# Fitting a nanobody to a DUF402 protein

A methionine sits on a strand of the DUF402 domain-containing protein from Deinococcus sp. AJ005, a greasy, flexible side chain just along from two positively charged arginines. This protein is our target, and the binder is a nanobody, a single antibody domain with three variable loops called CDR1, CDR2 and CDR3.

Target sequence: MNTPLIGMLLGQSLTVMDTGYRWISYIPEGTKHALLVMLDTSGSPLQLYVDVGERTGVGEGGLPWIDDLYLDVTANCAVLPDGRWRVMDTEIIDQDELETALLNGKITQAQFDLAWTEARKIDDALQNNHFEPVEIVRQ

Starting nanobody: EVKLVESGGGLVQPGGSLRLSCAASGSIFRLALMGWYRQTPGKQRDLVADIGRNGGSFYGDSVKGRFTISRDNTKNTVYLQMNSLKPEDTAVYYCYGYLGYGLNYWGQGTQVTVSS

Folding the sequences together gives this model.
């Protein structure tokens, strides 16, 4: 995988990958999530990944970050004839990594519960086409 | 190979109901987002409703609360229940299927006419 090109959109960063497929990263500051979109060669979304984290921010040099809490929400996405991006299916993944992190003392019970709370909110928002970062990335 | 066939259109009085069906041929129905668009002469096709393979649905503003989309994956069929029909619902209704990667499919259309 080539090193991604990182940019900024409305105070948040974007990451673009080469070789005909592109990845766009959008990490809204002050939230508990980061959106990663895989685009095909025509700019159509193939898949969405939403990292769940405790918090987000922007580091020195404008590089965004997330305190990752292991869970991801994944989704397939379509571009419909009216131009909308429509989420087709979602899945919460990496539950075993979260469980292992709790067992090994790398996270607290509060962090474990927060990860699930945020993942479920993201999953619901994606399925209802109300997850704001998707609309921001589409524009 | 994937073919979408609409049925259930017709003439109905204002306030009436119709149920549209769209039967899909082929084994990929379970993987597809399915939906309905409608078109009046001289205008672009507008979203009526769509439904993902796991049942998540979305509605155009003008039909929300009056129309219900559903799917039966065992029969490879998507349905549109249209209640409280208005003259402005008059259009050709097209079944639509999207599999991803630019693969999309349209039916031939079925006429719905709402008139006294």
């Amino acid at each position: 995988m080539n090193t991604p090109l990182i940019g900024m959109l409305l105070g948040q960063s974007l990451t673009v990958m080469d070789t005909g497929y592109r990845w766009i990263s959008y990490i809204p500051e002050g939230t508990k999530h980061a959106l990663l979109v895989m685009l095909d060669t025509s700019g159509s979304p193939l898949q969405l990944y939403v990292d769940v984290g405790e918090r987000t921010g922007v580091g020195e040099g404008g590089l965004p970050w997330i305190d990752d809490l292991y869970l991801d929400v994944t989704a397939n996405c379509a571009v419909l004839p009216d131009g909308r991006w429509r989420v087709m299916d979602t899945e919460i993944i990496d539950q075993d990594e979260l469980e292992t992190a709790l067992l090994n003392g790398k996270i607290t019970q509060a962090q474990f519960d927060l990860a699930w709370t945020e993942a479920r909110k993201i999953d619901d928002a994606l399925q209802n086409n109300h997850f704001e970062p998707v609309e921001i990335v589409r524009q | 190979e994937v073919k979408l066939v609409e049925s259930g259109g017709g003439l109905v009085q204002p306030g009436g109901s119709l149920r549209l069906s769209c039967a899909a041929s082929g084994s990929i129905f379970r993987l597809a987002l399915m939906g309905w668009y409608r078109q009046t002469p001289g205008k672009q096709r507008d979203l009526v409703a769509d439904i993902g393979r796991n049942g998540g649905s979305f509605y155009g503003d003008s039909v929300k609360g009056r129309f219900t989309i559903s799917r039966d994956n065992t029969k490879n069929t998507v349905y549109l229940q249209m209640n409280s029909l208005k003259p402005e619902d008059t259009a050709v209704y097209y079944c639509y299927g999207y599999l991803g990667y630019g693969l999309n499919y349209w039916g031939q259309g079925t006429q719905v006419t709402v008139s006294s």

Every structure and outcome here comes from computed predictions, and none is measured. Residues are numbered sequentially along each chain, not by an antibody scheme.

Each variant is built on the working design, meaning the best so far, and its replacements carry forward only if it improves on that design. The starting nanobody has no reliable placement on the target, so its residues have no contacts we can trust.

1. What does N54K + Y96M do? The binder's Asn54 in CDR2 becomes a positively charged lysine, and Tyr96 in CDR3 becomes a flexible methionine. Result: The variant is a poorer predicted binder. Its position on the target is uncertain, and the two effects cannot be separated.

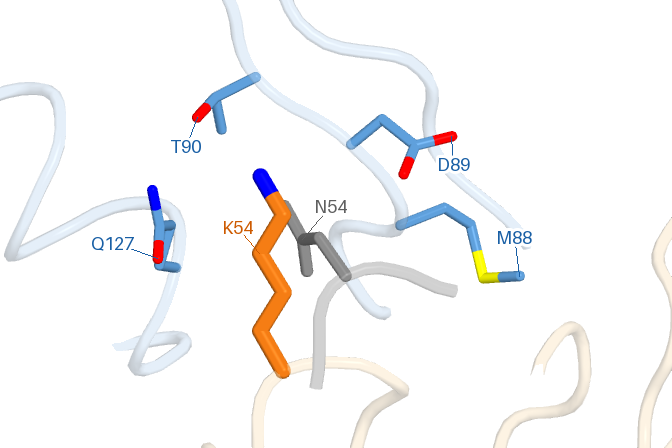
N54K is shown with target Met88, Asp89, Thr90 and Gln127, with the old side chain in gray, the new one in orange and target residues in blue. These views use one predicted model apiece and draw its polar contacts as dashes; the discussion ignores those that don't recur across predictions.

2. What happens with the smaller side chains of N54A + Y98L? Binder Asn54 loses its amide, while Tyr98 in CDR3 trades its ring for a branched hydrocarbon. Result: Predicted binding is about the same. The nanobody still has no settled placement, and neither replacement is kept.

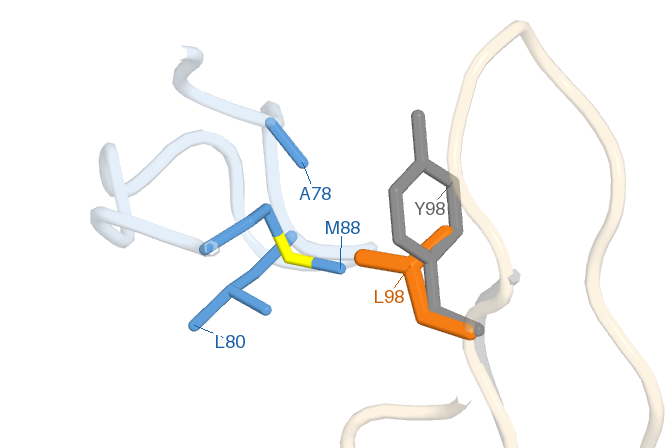
Y98L is shown with target Ala78, Leu80 and Met88, the old binder overlaid on the new pose.

3. How does R53E + Y101M fare? It reverses the charge at binder Arg53 in CDR2 and removes the aromatic ring of Tyr101 in CDR3. Result: This is neither a better nor a poorer predicted binder. Without a dependable pose, that says little about which charge the target prefers.

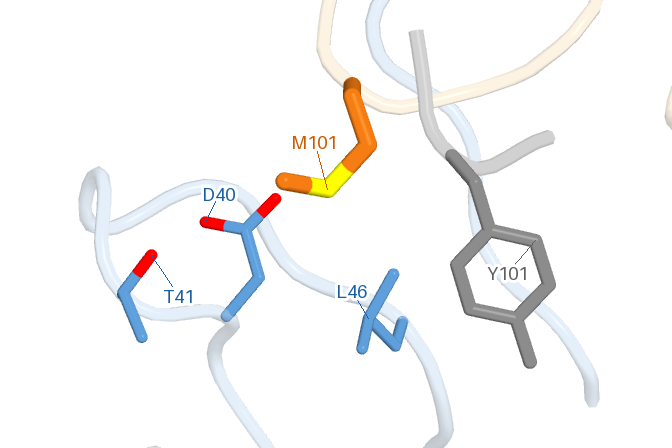
Y101M is shown with target Asp40, Thr41 and Leu46.

4. What comes of L33A? The binder's Leu33 in CDR1 is trimmed to a methyl group. Result: The trimmed nanobody is a poorer predicted binder. Lost hydrophobic surface may be the reason, though there are no reliable contacts to confirm it.

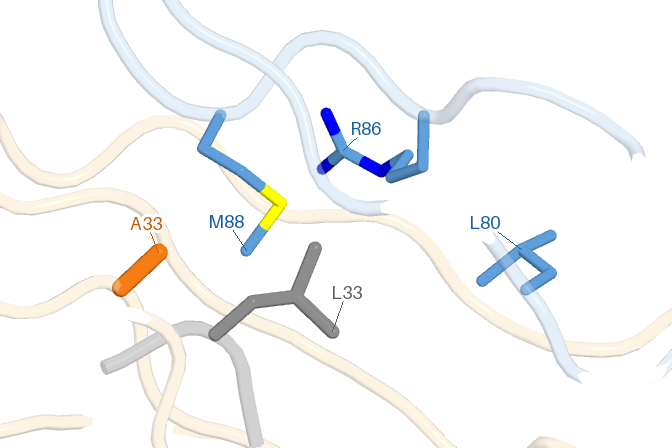
L33A is shown with target Leu80, Arg86 and Met88.

5. What about G52M + Y96L? Binder Gly52 in CDR2 acquires a long side chain, and Tyr96 becomes leucine. Result: Together they make a poorer predicted binder. The pose remains unresolved, and this pair alone cannot show which replacement is responsible.

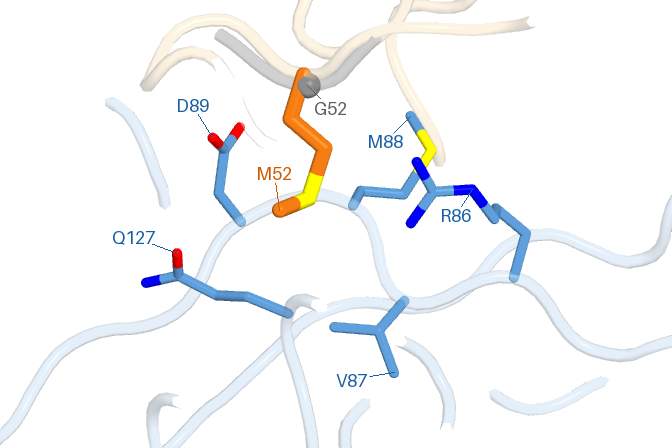
G52M is shown with target Arg86, Met88 and Gln127, the old binder overlaid on the new pose.

6. Does F58Y change anything? It adds a hydroxyl to the ring of binder Phe58 in CDR2. Result: Predicted binding is essentially unchanged. The new group can form hydrogen bonds, but no definite interface emerges.

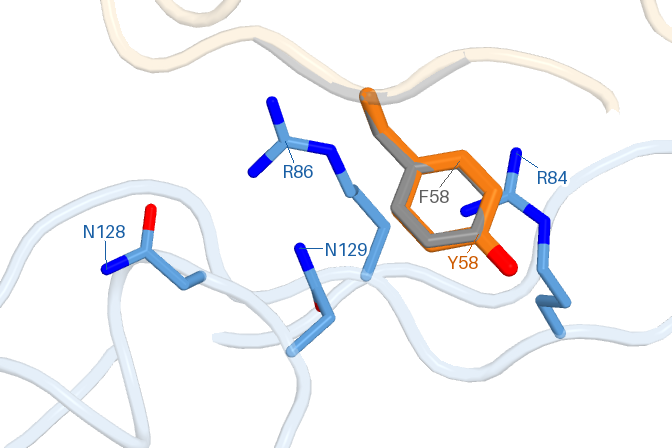
F58Y is shown with target Arg84, Arg86 and Asn129, the old binder overlaid on the new pose.

7. What is the effect of I51F + Y98W? Both replacements add aromatic bulk to the binder, at Ile51 in CDR2 and Tyr98 in CDR3. Result: The bulkier variant is a poorer predicted binder. Its placement is too uncertain to suggest why.

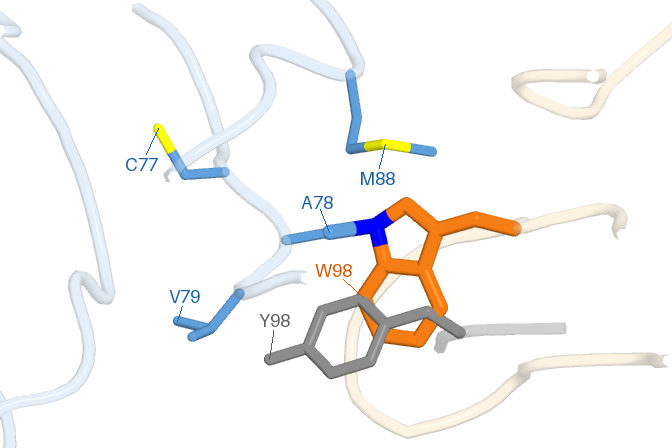
Y98W is shown with target Cys77, Ala78, Val79 and Met88.

8. How does the polar pair L33D + Y96N compare? Binder Leu33 becomes a negatively charged aspartate, and Tyr96 a small amide. Result: It is a poorer predicted binder, again without a trustworthy pose. As with alanine, position 33 may miss its hydrophobic bulk, but the second replacement clouds that inference.

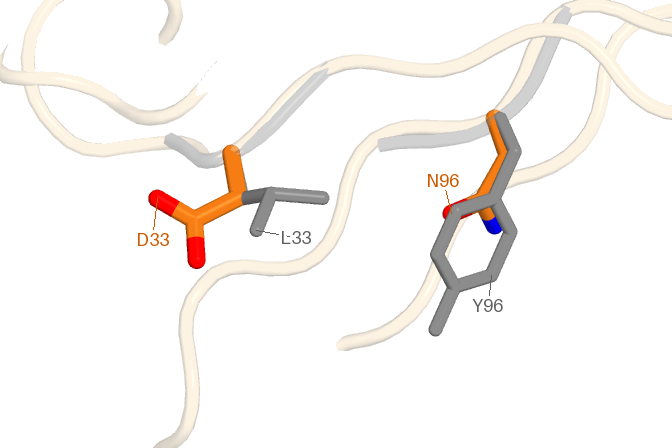
L33D + Y96N is shown with the old binder overlaid on the new pose and no target residue near enough to draw.

9. What does L99I do? Binder Leu99 in CDR3 keeps its size and greasiness, but its branch point moves toward the backbone. Result: The two are comparable predicted binders, and neither has a well-defined place on the target.

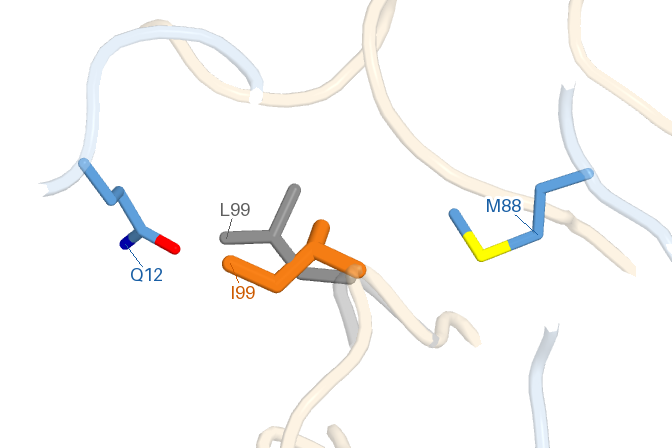
L99I is shown with target Gln12 and Met88, the old binder overlaid on the new pose.

10. What does Y96L do by itself? Binder Tyr96 becomes leucine, this time with Gly52 intact. Result: Predicted binding holds about level, and the pose stays uncertain. This suggests that the loss in variant 5 involves the methionine at position 52, alone or in combination.

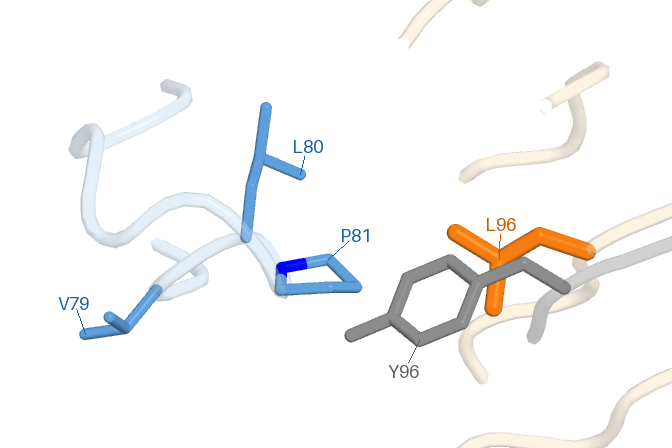
Y96L is shown with target Val79, Leu80 and Pro81.

11. How does Y98R fare? The ring of binder Tyr98 gives way to a long, positively charged side chain. Result: Arginine makes a poorer predicted binder. No dependable contacts explain the drop, and the starting sequence remains the working design.

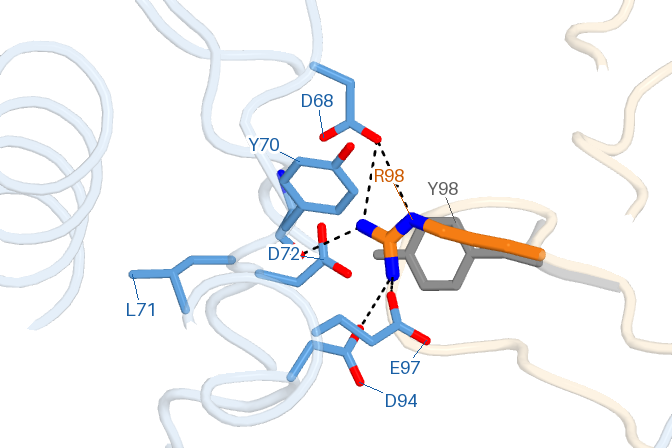
Y98R is shown with target Asp68, Tyr70, Asp72, Asp94 and Glu97, the old binder overlaid on the new pose.

12. What happens with F58D? Binder Phe58, which has no assignable contacts, becomes a short, negatively charged aspartate. Result: This is a far better predicted binder and becomes the working design. The nanobody now has a well-defined pose, in which Asp58 forms a salt bridge with target Arg84 and both hydrogen bonds to and rests against target Asn129. Since tyrosine makes little difference here, the likely key is a compact carboxylate that complements the arginine, which neither ring can supply.

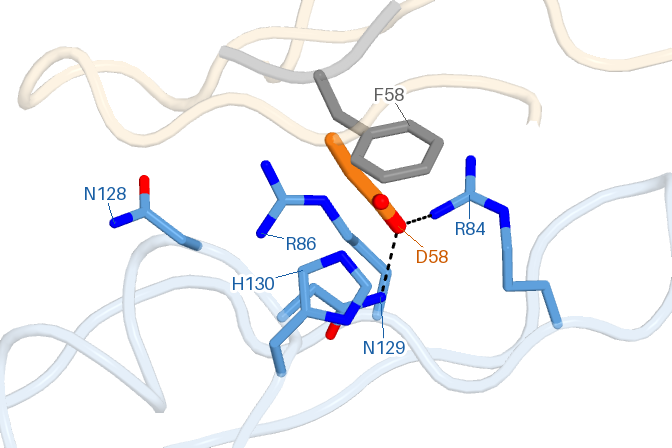
F58D is shown with target Arg84, Arg86, Asn128, Asn129 and His130.

13. What does L33I do at this interface? Binder Leu33 lies against target Leu80, Arg86 and Met88, and isoleucine offers the same volume in another shape. Result: The variant is a poorer predicted binder. Ile33 still touches Arg86 and Met88 but loses Leu80, so in this setting it probably fills the hydrophobic patch less well.

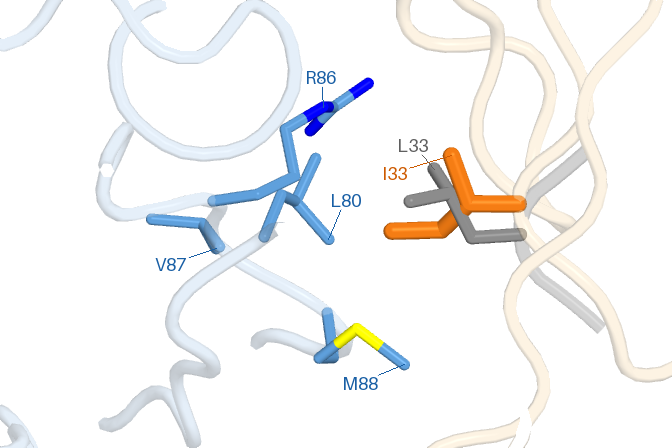
L33I is shown with target Leu80, Arg86, Val87 and Met88.

14. How does D50E compare? Binder Asp50 in CDR2 forms salt bridges with target Arg84 and Arg86 and also leans on Arg86. Glutamate keeps the charge and adds one methylene. Result: It is a far poorer predicted binder, and the nanobody can no longer be placed reliably. Charge alone appears insufficient, and the shorter side chain probably holds its carboxylate at the distance that suits both arginines.

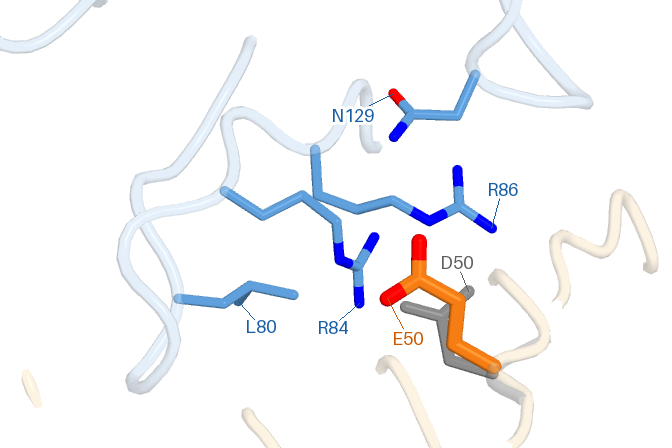
D50E is shown with target Leu80, Arg84, Arg86 and Asn129, the variant overlaid on the earlier pose.

15. What comes of G52V? Binder Gly52 only grazes target Arg86, and valine adds a small, branched side chain. Result: A better predicted binder emerges, and G52V joins F58D in the working design. Val52 nestles against target Met88, while binder Tyr96 gains contact with target Leu80. Valine plausibly fills a small space beside Met88. The methionine of variant 5 may be too long for it, although that variant also lacks Asp58 and a clear pose.

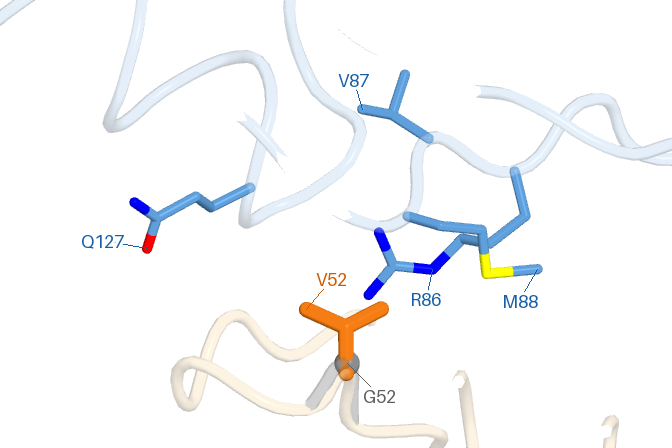
G52V is shown with target Arg86, Val87, Met88 and Gln127, the old binder overlaid on the new pose.

16. What is the effect of L33Y? Binder Leu33, still touching target Leu80, Arg86 and Met88, becomes a larger aromatic residue. Result: Tyrosine gives a far poorer predicted binder. It keeps the same partners, and binder Tyr101 gains contact with target Leu14. However, the binder's framework residue Tyr37 loses its hydrogen bonds to target Asp82 and Arg84, and binder Asp50 no longer presses against Arg86. The ring probably shifts the nanobody enough to disturb these neighbouring interactions.

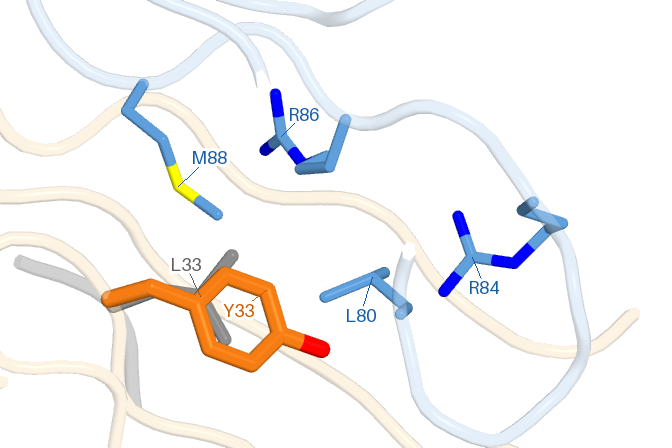
L33Y is shown with target Leu80, Arg84, Arg86 and Met88.

17. What does L33I + S57Q do? Binder Leu33 contacts target Leu80, Arg86 and Met88, while Ser57 in CDR2 makes a backbone hydrogen bond to target Asn128. Result: The pair is a better predicted binder, and both replacements are kept. Ile33 retains all of leucine's partners, and Gln57 preserves the backbone bond. Elsewhere, binder Asn54 gains a hydrogen bond to the backbone of target Thr90, the backbone of binder Gly56 bonds to target Gln127, and binder Asn104 meets target Pro81. A small resettling of the interface may explain the gain, but neither replacement can take sole credit. Isoleucine fares differently in variant 13, so its fit may depend on Val52, Gln57 or both.

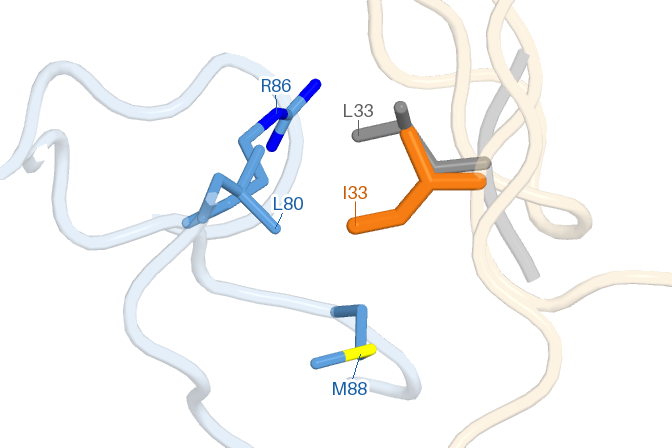
L33I is shown with target Leu80, Arg86 and Met88.

Variant 17 is the best design overall. It carries L33I + G52V + S57Q + F58D and is a far better predicted binder than the start, with a confidently modelled interface.

Final nanobody: EVKLVESGGGLVQPGGSLRLSCAASGSIFRLAIMGWYRQTPGKQRDLVADIVRNGGQDYGDSVKGRFTISRDNTKNTVYLQMNSLKPEDTAVYYCYGYLGYGLNYWGQGTQVTVSS

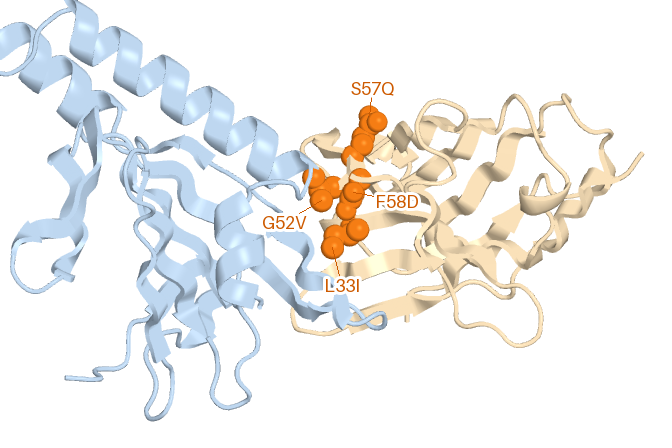
The final complex is shown with the target in pale blue, the binder in pale orange and the side chains that differ from the start as orange spheres.

So what does this target want from a binder? Above all, the predictions favor short acidic side chains facing its arginines. Binder Asp50 pairs with target Arg84 and Arg86, while binder Asp58 pairs with Arg84 and hydrogen bonds to target Asn129 and His130.

Beside these charges, the predictions favor modestly sized hydrophobic residues, with binder Ile33 against target Leu80 and Met88, and binder Val52 against Met88. Whether leucine or isoleucine suits position 33 seems to depend on the surrounding sequence. In the final model, binder Tyr96, Tyr98, Asn104 and Trp106 extend the packing across target Ala78, Leu80 and Pro81. Binder Tyr37 hydrogen bonds to target Asp82 and Arg84, and binder Arg53 pairs with target Asp89, though no variant tests these supporting residues in the settled pose.

The predictions argue against lengthening Asp50 to glutamate, leaving an aromatic ring at position 58, or making position 33 as small as alanine or as bulky as tyrosine. They favor matching the target's charges at a close fit and covering its hydrophobic patch without crowding it.